The target was the polymer-forming cytoskeletal protein of Acinetobacter baumannii.

Target sequence: MIQRFLKLFNRKPSEIKINGKSYHGSNVVIQDDGIFIDGGCVQGLSPKIEVVINGDCDSVDTTSGNVRIEGNVGDISTVSGNVTCGDVTGDIETVTGDVRARVIKGDIETLSGDVTTR

Starting binder: DPVMMELRALQRQFIRLTIRTVNEVEEAIARGVSAREVRAMIREYRRGLEELMAEPRSEAGKRLARELMRHGEALLAYLEEAVREAENN

Backbone model:
Amino acid sequence: MIQRFLKLFNRKPSEIKINGKSYHGSNVVIQDDGIFIDGGCVQGLSPKIEVVINGDCDSVDTTSGNVRIEGNVGDISTVSGNVTCGDVTGDIETVTGDVRARVIKGDIETLSGDVTTR
Amino acid sequence: DPVMMELRALQRQFIRLTIRTVNEVEEAIARGVSAREVRAMIREYRRGLEELMAEPRSEAGKRLARELMRHGEALLAYLEEAVREAENN
């Protein structure tokens, strides 16, 4: 019964690793002074941030932190952080950050960041 | 979540404003539009940037605005240099 209900409303949120510590969520915002997952602040100030998302994600917004997503992602925005991921089902917006994705289905808007497929 | 929405909106609006402005300025310089007209476009970017960075209500949003403003100021310097170089050619 619970299994059918979960299939109707999607899978559980993806695991998100931030400097080795695990969190769960679908939307990630990464700033110099904090990381937010689904609106909750999960990490304060960090001098260096590497975020690994094990699974799919609805959106990733990073200012300068680097993000690796093993699954697919909806929308991506970055100012200078680099993002590596699977398929992008939404749009990519970047100023100088690079984005490497497998397949990009949405629109790409970039100033000088490289957006490449792998 | 109003804080997350604020953060996402601020960053995405900053990126869109920035990309549009740089593309318009570089295209205008390439077409030979006067330096005065190009500098007016740069002033409009600064005004738009200042308006955008005044919108956040949360402390996280205000911190993001300060961070994004540093990027915007670096870009303004880049745009002013581009206009100056175009005038000298």

All structures and outcomes here were computationally predicted, and none was verified by experiment.

## Mutant 1: Val22Glu + Glu67Ala

Val22, in the binder's first helix, touched target Leu111. Glu67, in its third, lay against target Asp32 and Thr63 and hydrogen-bonded to the Asp32 backbone. The mutant scored below the starting design, which remained the parent sequence. Both new side chains only grazed the target, and the pose shifted. Either replacement could have been responsible.

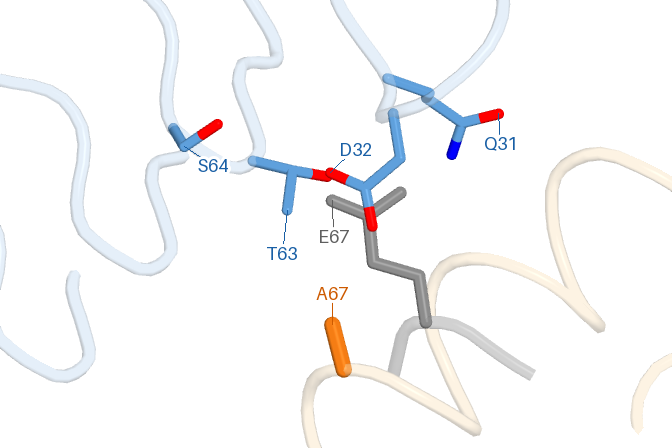
Glu67Ala near target Asp32 and Thr63, with the old side chain gray, the new one orange and target residues blue. These views use one predicted model apiece and draw its polar contacts as dashes; the discussion ignores those that don't recur across predictions.

## Mutant 2: Leu64Lys

Leu64, in the third helix, rested on target Gln31. The mutant outperformed the starting design in silico and became the parent sequence. Lys64 kept that contact and added a salt bridge to target Asp61 and a hydrogen bond to Thr63, although binder Arg8 and Arg12 lost their bridges to Asp61. A long chain with a charged tip probably suited this polar patch.

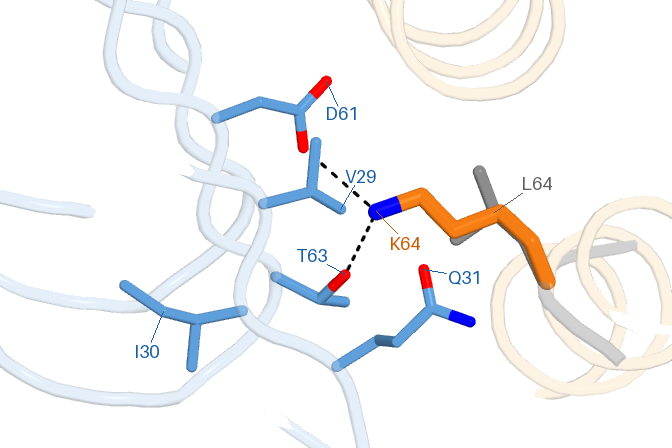
Leu64Lys near target Gln31, Asp61 and Thr63.

## Mutant 3: Met4Lys + Phe14Tyr

In the first helix, Met4 spread across target Asn27, Val29 and Phe36 through Gly39, while Phe14 touched Val79. The pair ranked lower than the parent sequence. Tyr14 still met Val79, but Lys4 reached only Asn27. Lost hydrophobic packing was a plausible cause, though neither replacement was tested alone.

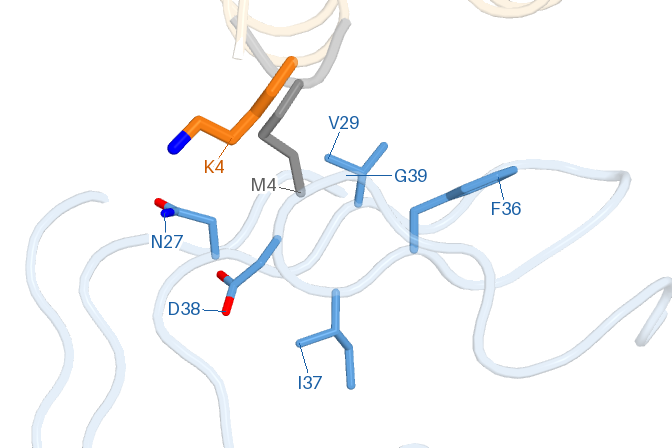
Met4Lys near target Asn27, Val29 and Phe36.

## Mutant 4: Glu67Lys

Glu67 touched target Gln31, Asp32 and Thr63, bonding to the Asp32 backbone despite their like charges. Lysine was inferior by the score. It gained a salt bridge to Asp32 and a hydrogen bond to Ser64 but lost the backbone bond and the Gln31 contact, which may have mattered more than matching charges.

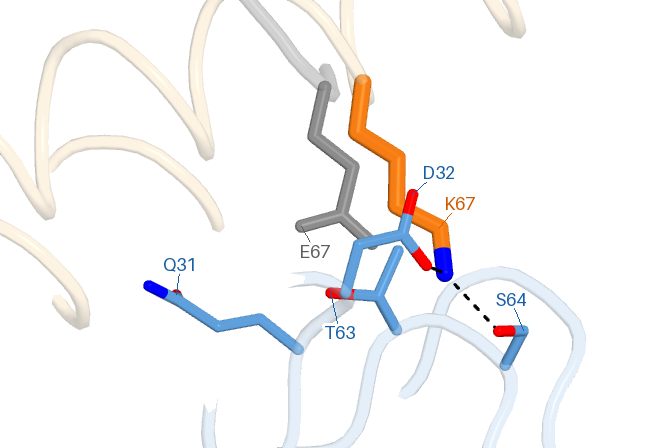
Glu67Lys near target Gln31, Asp32, Thr63 and Ser64.

## Mutant 5: Leu7Thr

Leu7, in the first helix, sat against Val29 on a target strand. The mutant was expected to be a weaker binder than the parent sequence. Thr7 left Val29 and only brushed Asp61, so it was probably too short and polar to cover the valine.

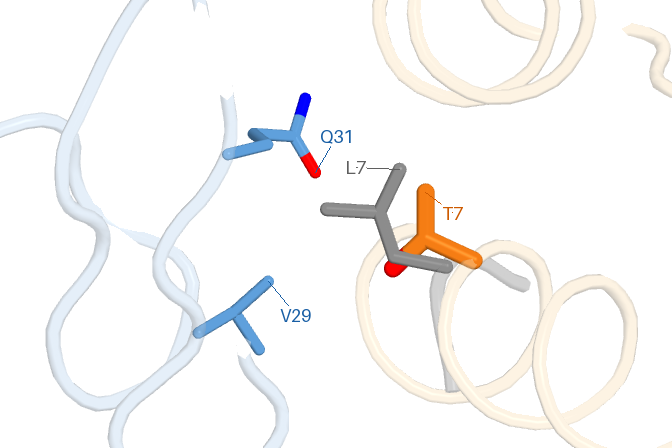
Leu7Thr near target Val29 and Gln31.

## Mutant 6: Asp1Asn + Gln11Asp

The binder's N-terminal Asp1 hydrogen-bonded to the backbone of target Gly39. Gln11, in the first helix, bonded to target Asp61, Thr62, Thr63 and Ser77. This mutant ranked higher and became the parent sequence.

Asn1 bonded to the Asp38 backbone, and Asp11 kept only its bond to Thr63, close to the like-charged Asp61. Binder Arg12 switched from Glu93 to Asp61, Lys64 lost its salt bridge, and Ile15 settled onto target Ser77 and Thr78. These contacts did not clearly explain the gain or assign it to either replacement.

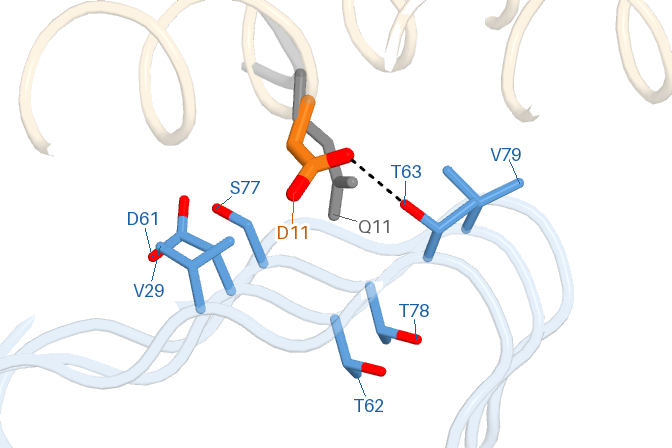
Gln11Asp near target Asp61, Thr63 and Ser77.

## Mutant 7: Glu67Arg

Glu67 now hydrogen-bonded to target Ser64 as well as the Asp32 backbone. Arginine scored far below the parent sequence. No reliable binding pose emerged, perhaps because a bulkier, positive side chain could not reproduce glutamate's fit between these target loops.

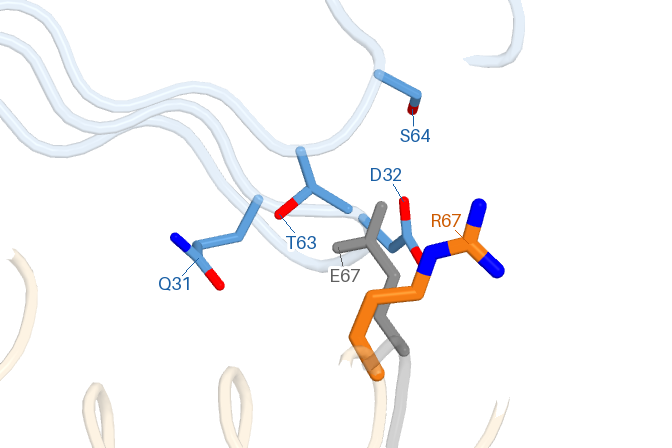
Glu67Arg near target Asp32, Thr63 and Ser64.

## Mutant 8: Glu67Lys

Lysine again replaced the glutamate bonded to target Asp32 and Ser64, this time alongside binder Asn1 and Asp11. It underperformed severely in silico. The complex could not be modelled with confidence, further suggesting that a nearby target aspartate did not make positive charge favorable here.

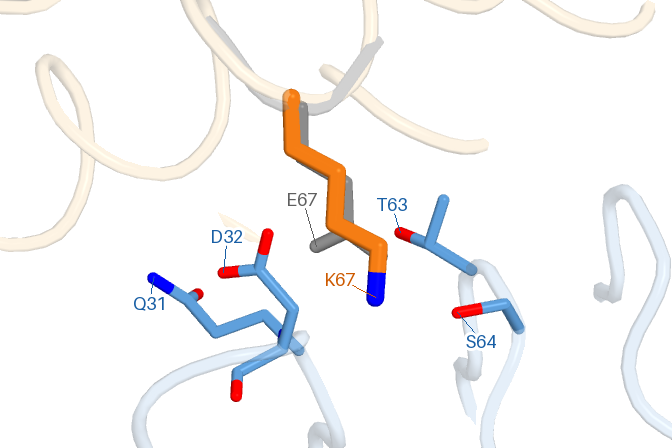
Glu67Lys near target Gln31, Asp32 and Ser64.

## Mutant 9: Arg12Tyr + Lys64His

Arg12, in the first helix, formed a salt bridge with target Asp61, while Lys64 touched Gln31 and bonded to Thr63. The mutant ranked far lower than the parent sequence. Its placement was uncertain. Removing two flexible, positive side chains from an acidic surface may have hurt, but their effects were not separated.

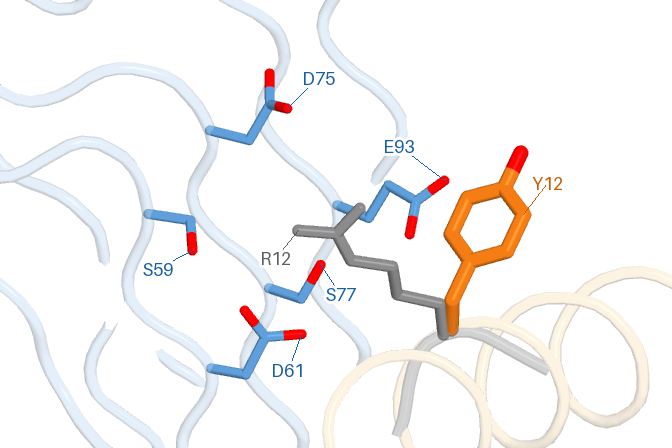
Arg12Tyr near target Asp61, Asp75 and Glu93.

## Mutant 10: Phe14Ile

Phe14 leaned on Val79 in a target loop. Isoleucine proved greatly inferior by the score. The prediction gave no dependable pose. Although also hydrophobic, the shorter, branched side chain may have lacked the ring's reach, or suited the helix less well.

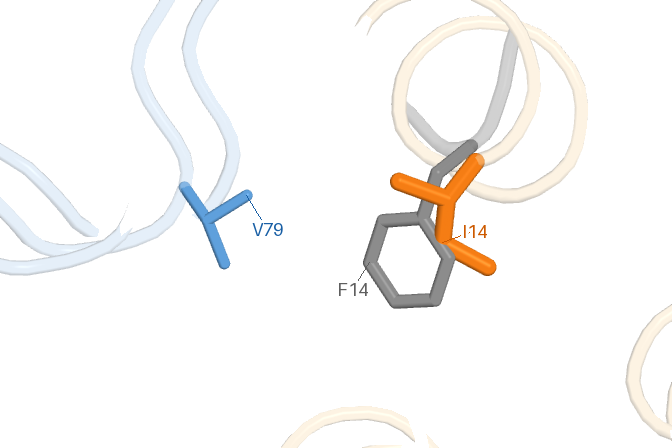
Phe14Ile near target Val79.

## Mutant 11: Asn1Thr + Phe14Tyr

Asn1 bonded to the backbone of target Asp38, and Phe14 contacted Val79. Together the replacements scored far below the parent sequence. Thr1 touched Gly39 without the hydrogen bond, while Tyr14 stayed on Val79. These modest changes did not account for so large a drop.

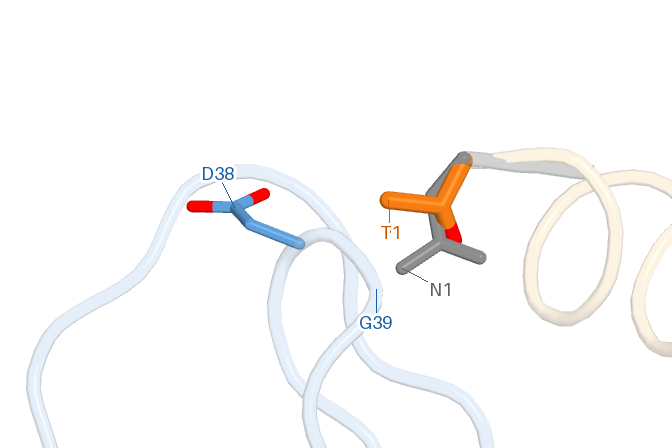
Asn1Thr near target Asp38 and Gly39.

## Mutant 12: Asn1Tyr + Lys64Leu

Asn1 and Lys64 made hydrogen bonds to the target's Asp38 backbone and Thr63, respectively. The mutant was expected to be a much weaker binder. Its pose was unresolved. Leucine could not bond to Thr63 and had already ranked below lysine, but Tyr1 may also have contributed.

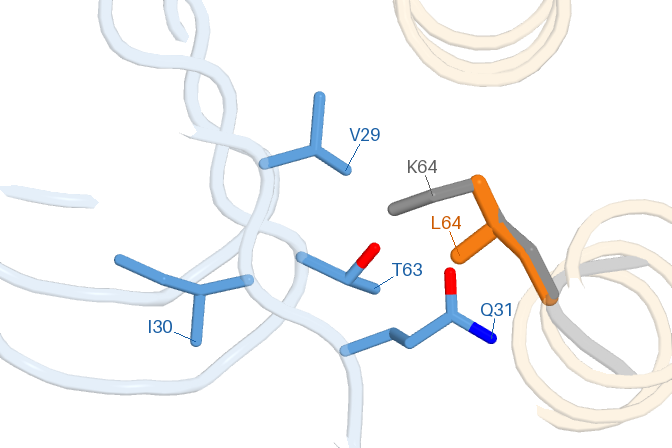
Lys64Leu near target Gln31 and Thr63.

## Mutant 13: Leu7Ala + Arg63Met

Leu7 covered target Val29 and Phe36, and Arg63, in the third helix, formed a salt bridge with target Asp33. This combination ranked far below the parent sequence. Ala7 merely grazed Gln31, and Met63 touched Asp33 without pairing charges. Either loss could have mattered, the first echoing Leu7Thr.

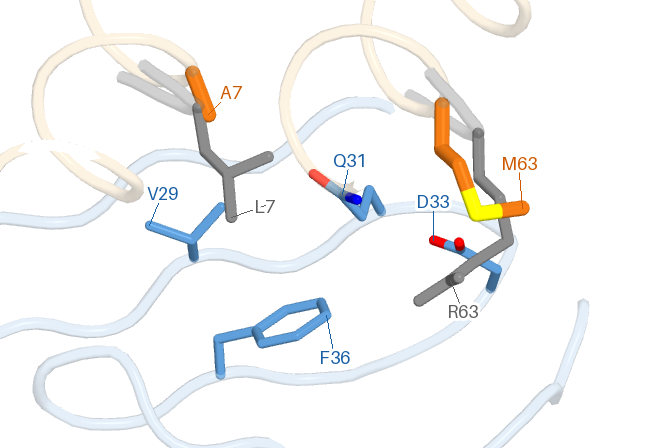
Leu7Ala + Arg63Met near target Val29, Asp33 and Phe36.

## Mutant 14: Leu75Met

Leu75, in the third helix, had no consistent contact with the target. Methionine was superior by the score and was carried into the parent sequence. Met75 reached target Leu111, so its longer, flexible side chain likely extended the hydrophobic interface.

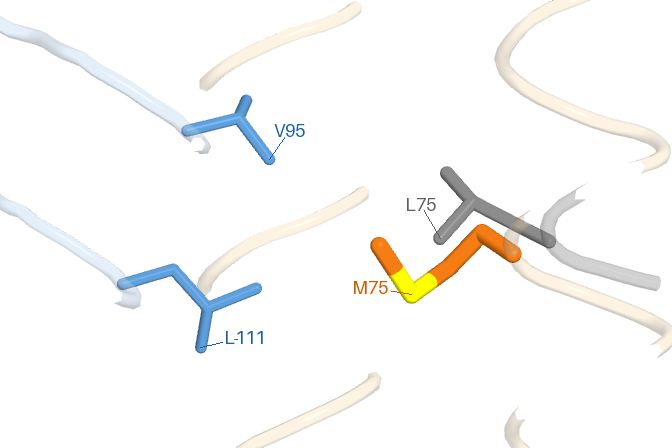
Leu75Met near target Val95 and Leu111.

## Mutant 15: Arg12Tyr + Glu67Tyr

Arg12 paired with target Asp61, and Glu67 bonded to Ser64 and the Asp32 backbone. The mutant underperformed by a wide margin in silico. No trustworthy pose was found. Rigid rings may have fitted these polar sites poorly, though the individual effects remained unknown.

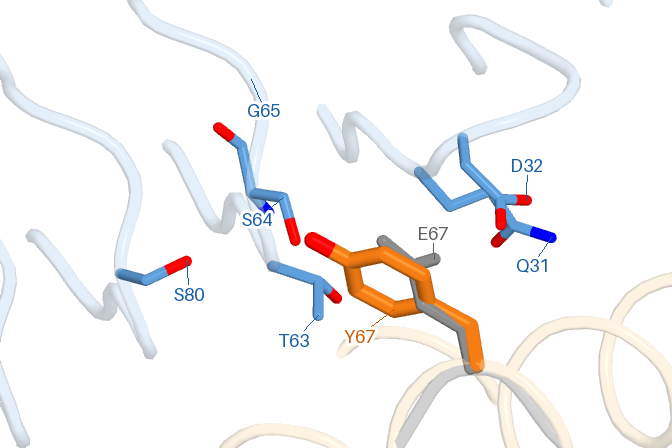
Glu67Tyr near target Asp32, Thr63 and Ser64.

## Mutant 16: Arg16Asp + Ile19Leu

In the first helix, Arg16 formed a salt bridge with target Glu93, and Ile19 lay on Glu109 and Thr110. The pair scored far below the parent sequence. The binder could not be placed reliably. Repulsion between Asp16 and Glu93 was plausible, but an effect of Leu19 was not excluded.

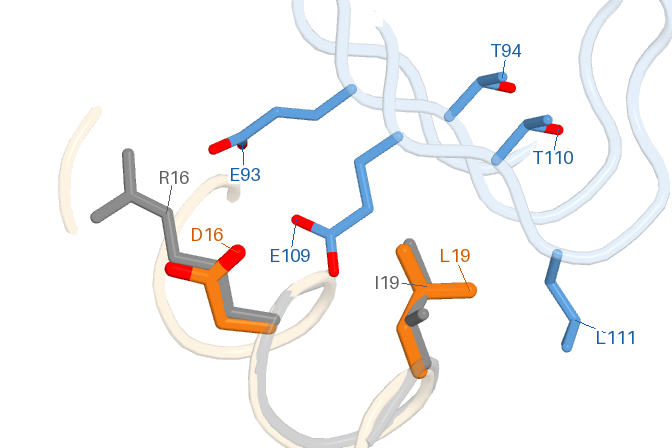
Arg16Asp + Ile19Leu near target Glu93, Glu109 and Thr110.

## Mutant 17: Asp11Asn

Asp11 bonded to target Thr63 beside the like-charged Asp61. Asparagine ranked about level with the parent sequence and was not kept. Asn11 retained the Thr63 bond and added others to Ser77 and the Thr62 backbone, while binder Arg8 lost Val29 and Glu67 lost Ser64. Gains and losses may have cancelled, and negative charge appeared unnecessary here.

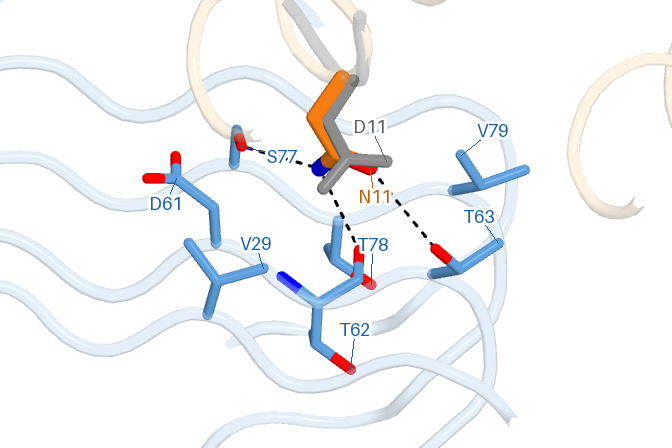
Asp11Asn near target Asp61, Thr62, Thr63 and Ser77.

## The best design and the target's preferences

Mutant 14 was the best overall, carrying Asp1Asn + Gln11Asp + Leu64Lys + Leu75Met. It ranked far higher than the starting design and had a confidently predicted interface.

Final binder: NPVMMELRALDRQFIRLTIRTVNEVEEAIARGVSAREVRAMIREYRRGLEELMAEPRSEAGKRKARELMRHGEAMLAYLEEAVREAENN

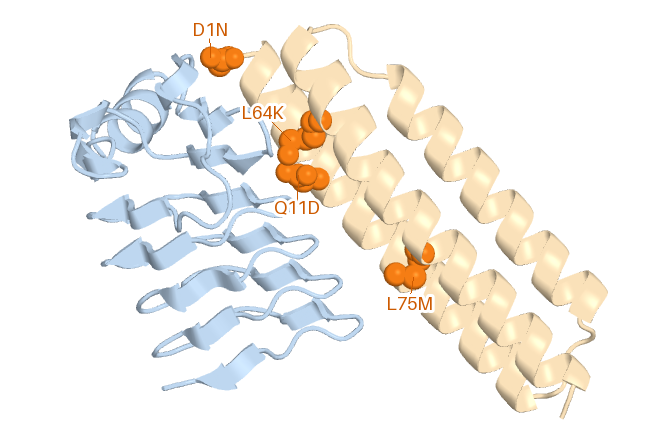
The whole final complex, with the target pale blue, the binder pale orange and side chains that differ from the start as orange spheres.

The predictions favored sizeable hydrophobic side chains on the target's nonpolar patches: binder Met4 and Leu7 over Val29 and Phe36, Phe14 on Val79, and Met75 on Leu111. Binder Ile15, never varied, covered the neighboring surface from Ser77 to Val95.

On the polar surface, they favored Lys64 reaching target Thr63, Glu67 bonding to the Asp32 backbone and Ser64, and either aspartate or asparagine at binder position 11. Binder Arg12, Arg16 and Arg63 paired with target Asp61, Glu93 and Asp33. The support for these arginines, Met4 and Asn1 came only from paired replacements.

The predictions argued against shrinking Leu7, exchanging the Phe14 ring for isoleucine, and putting positive charge at position 67, even beside an aspartate.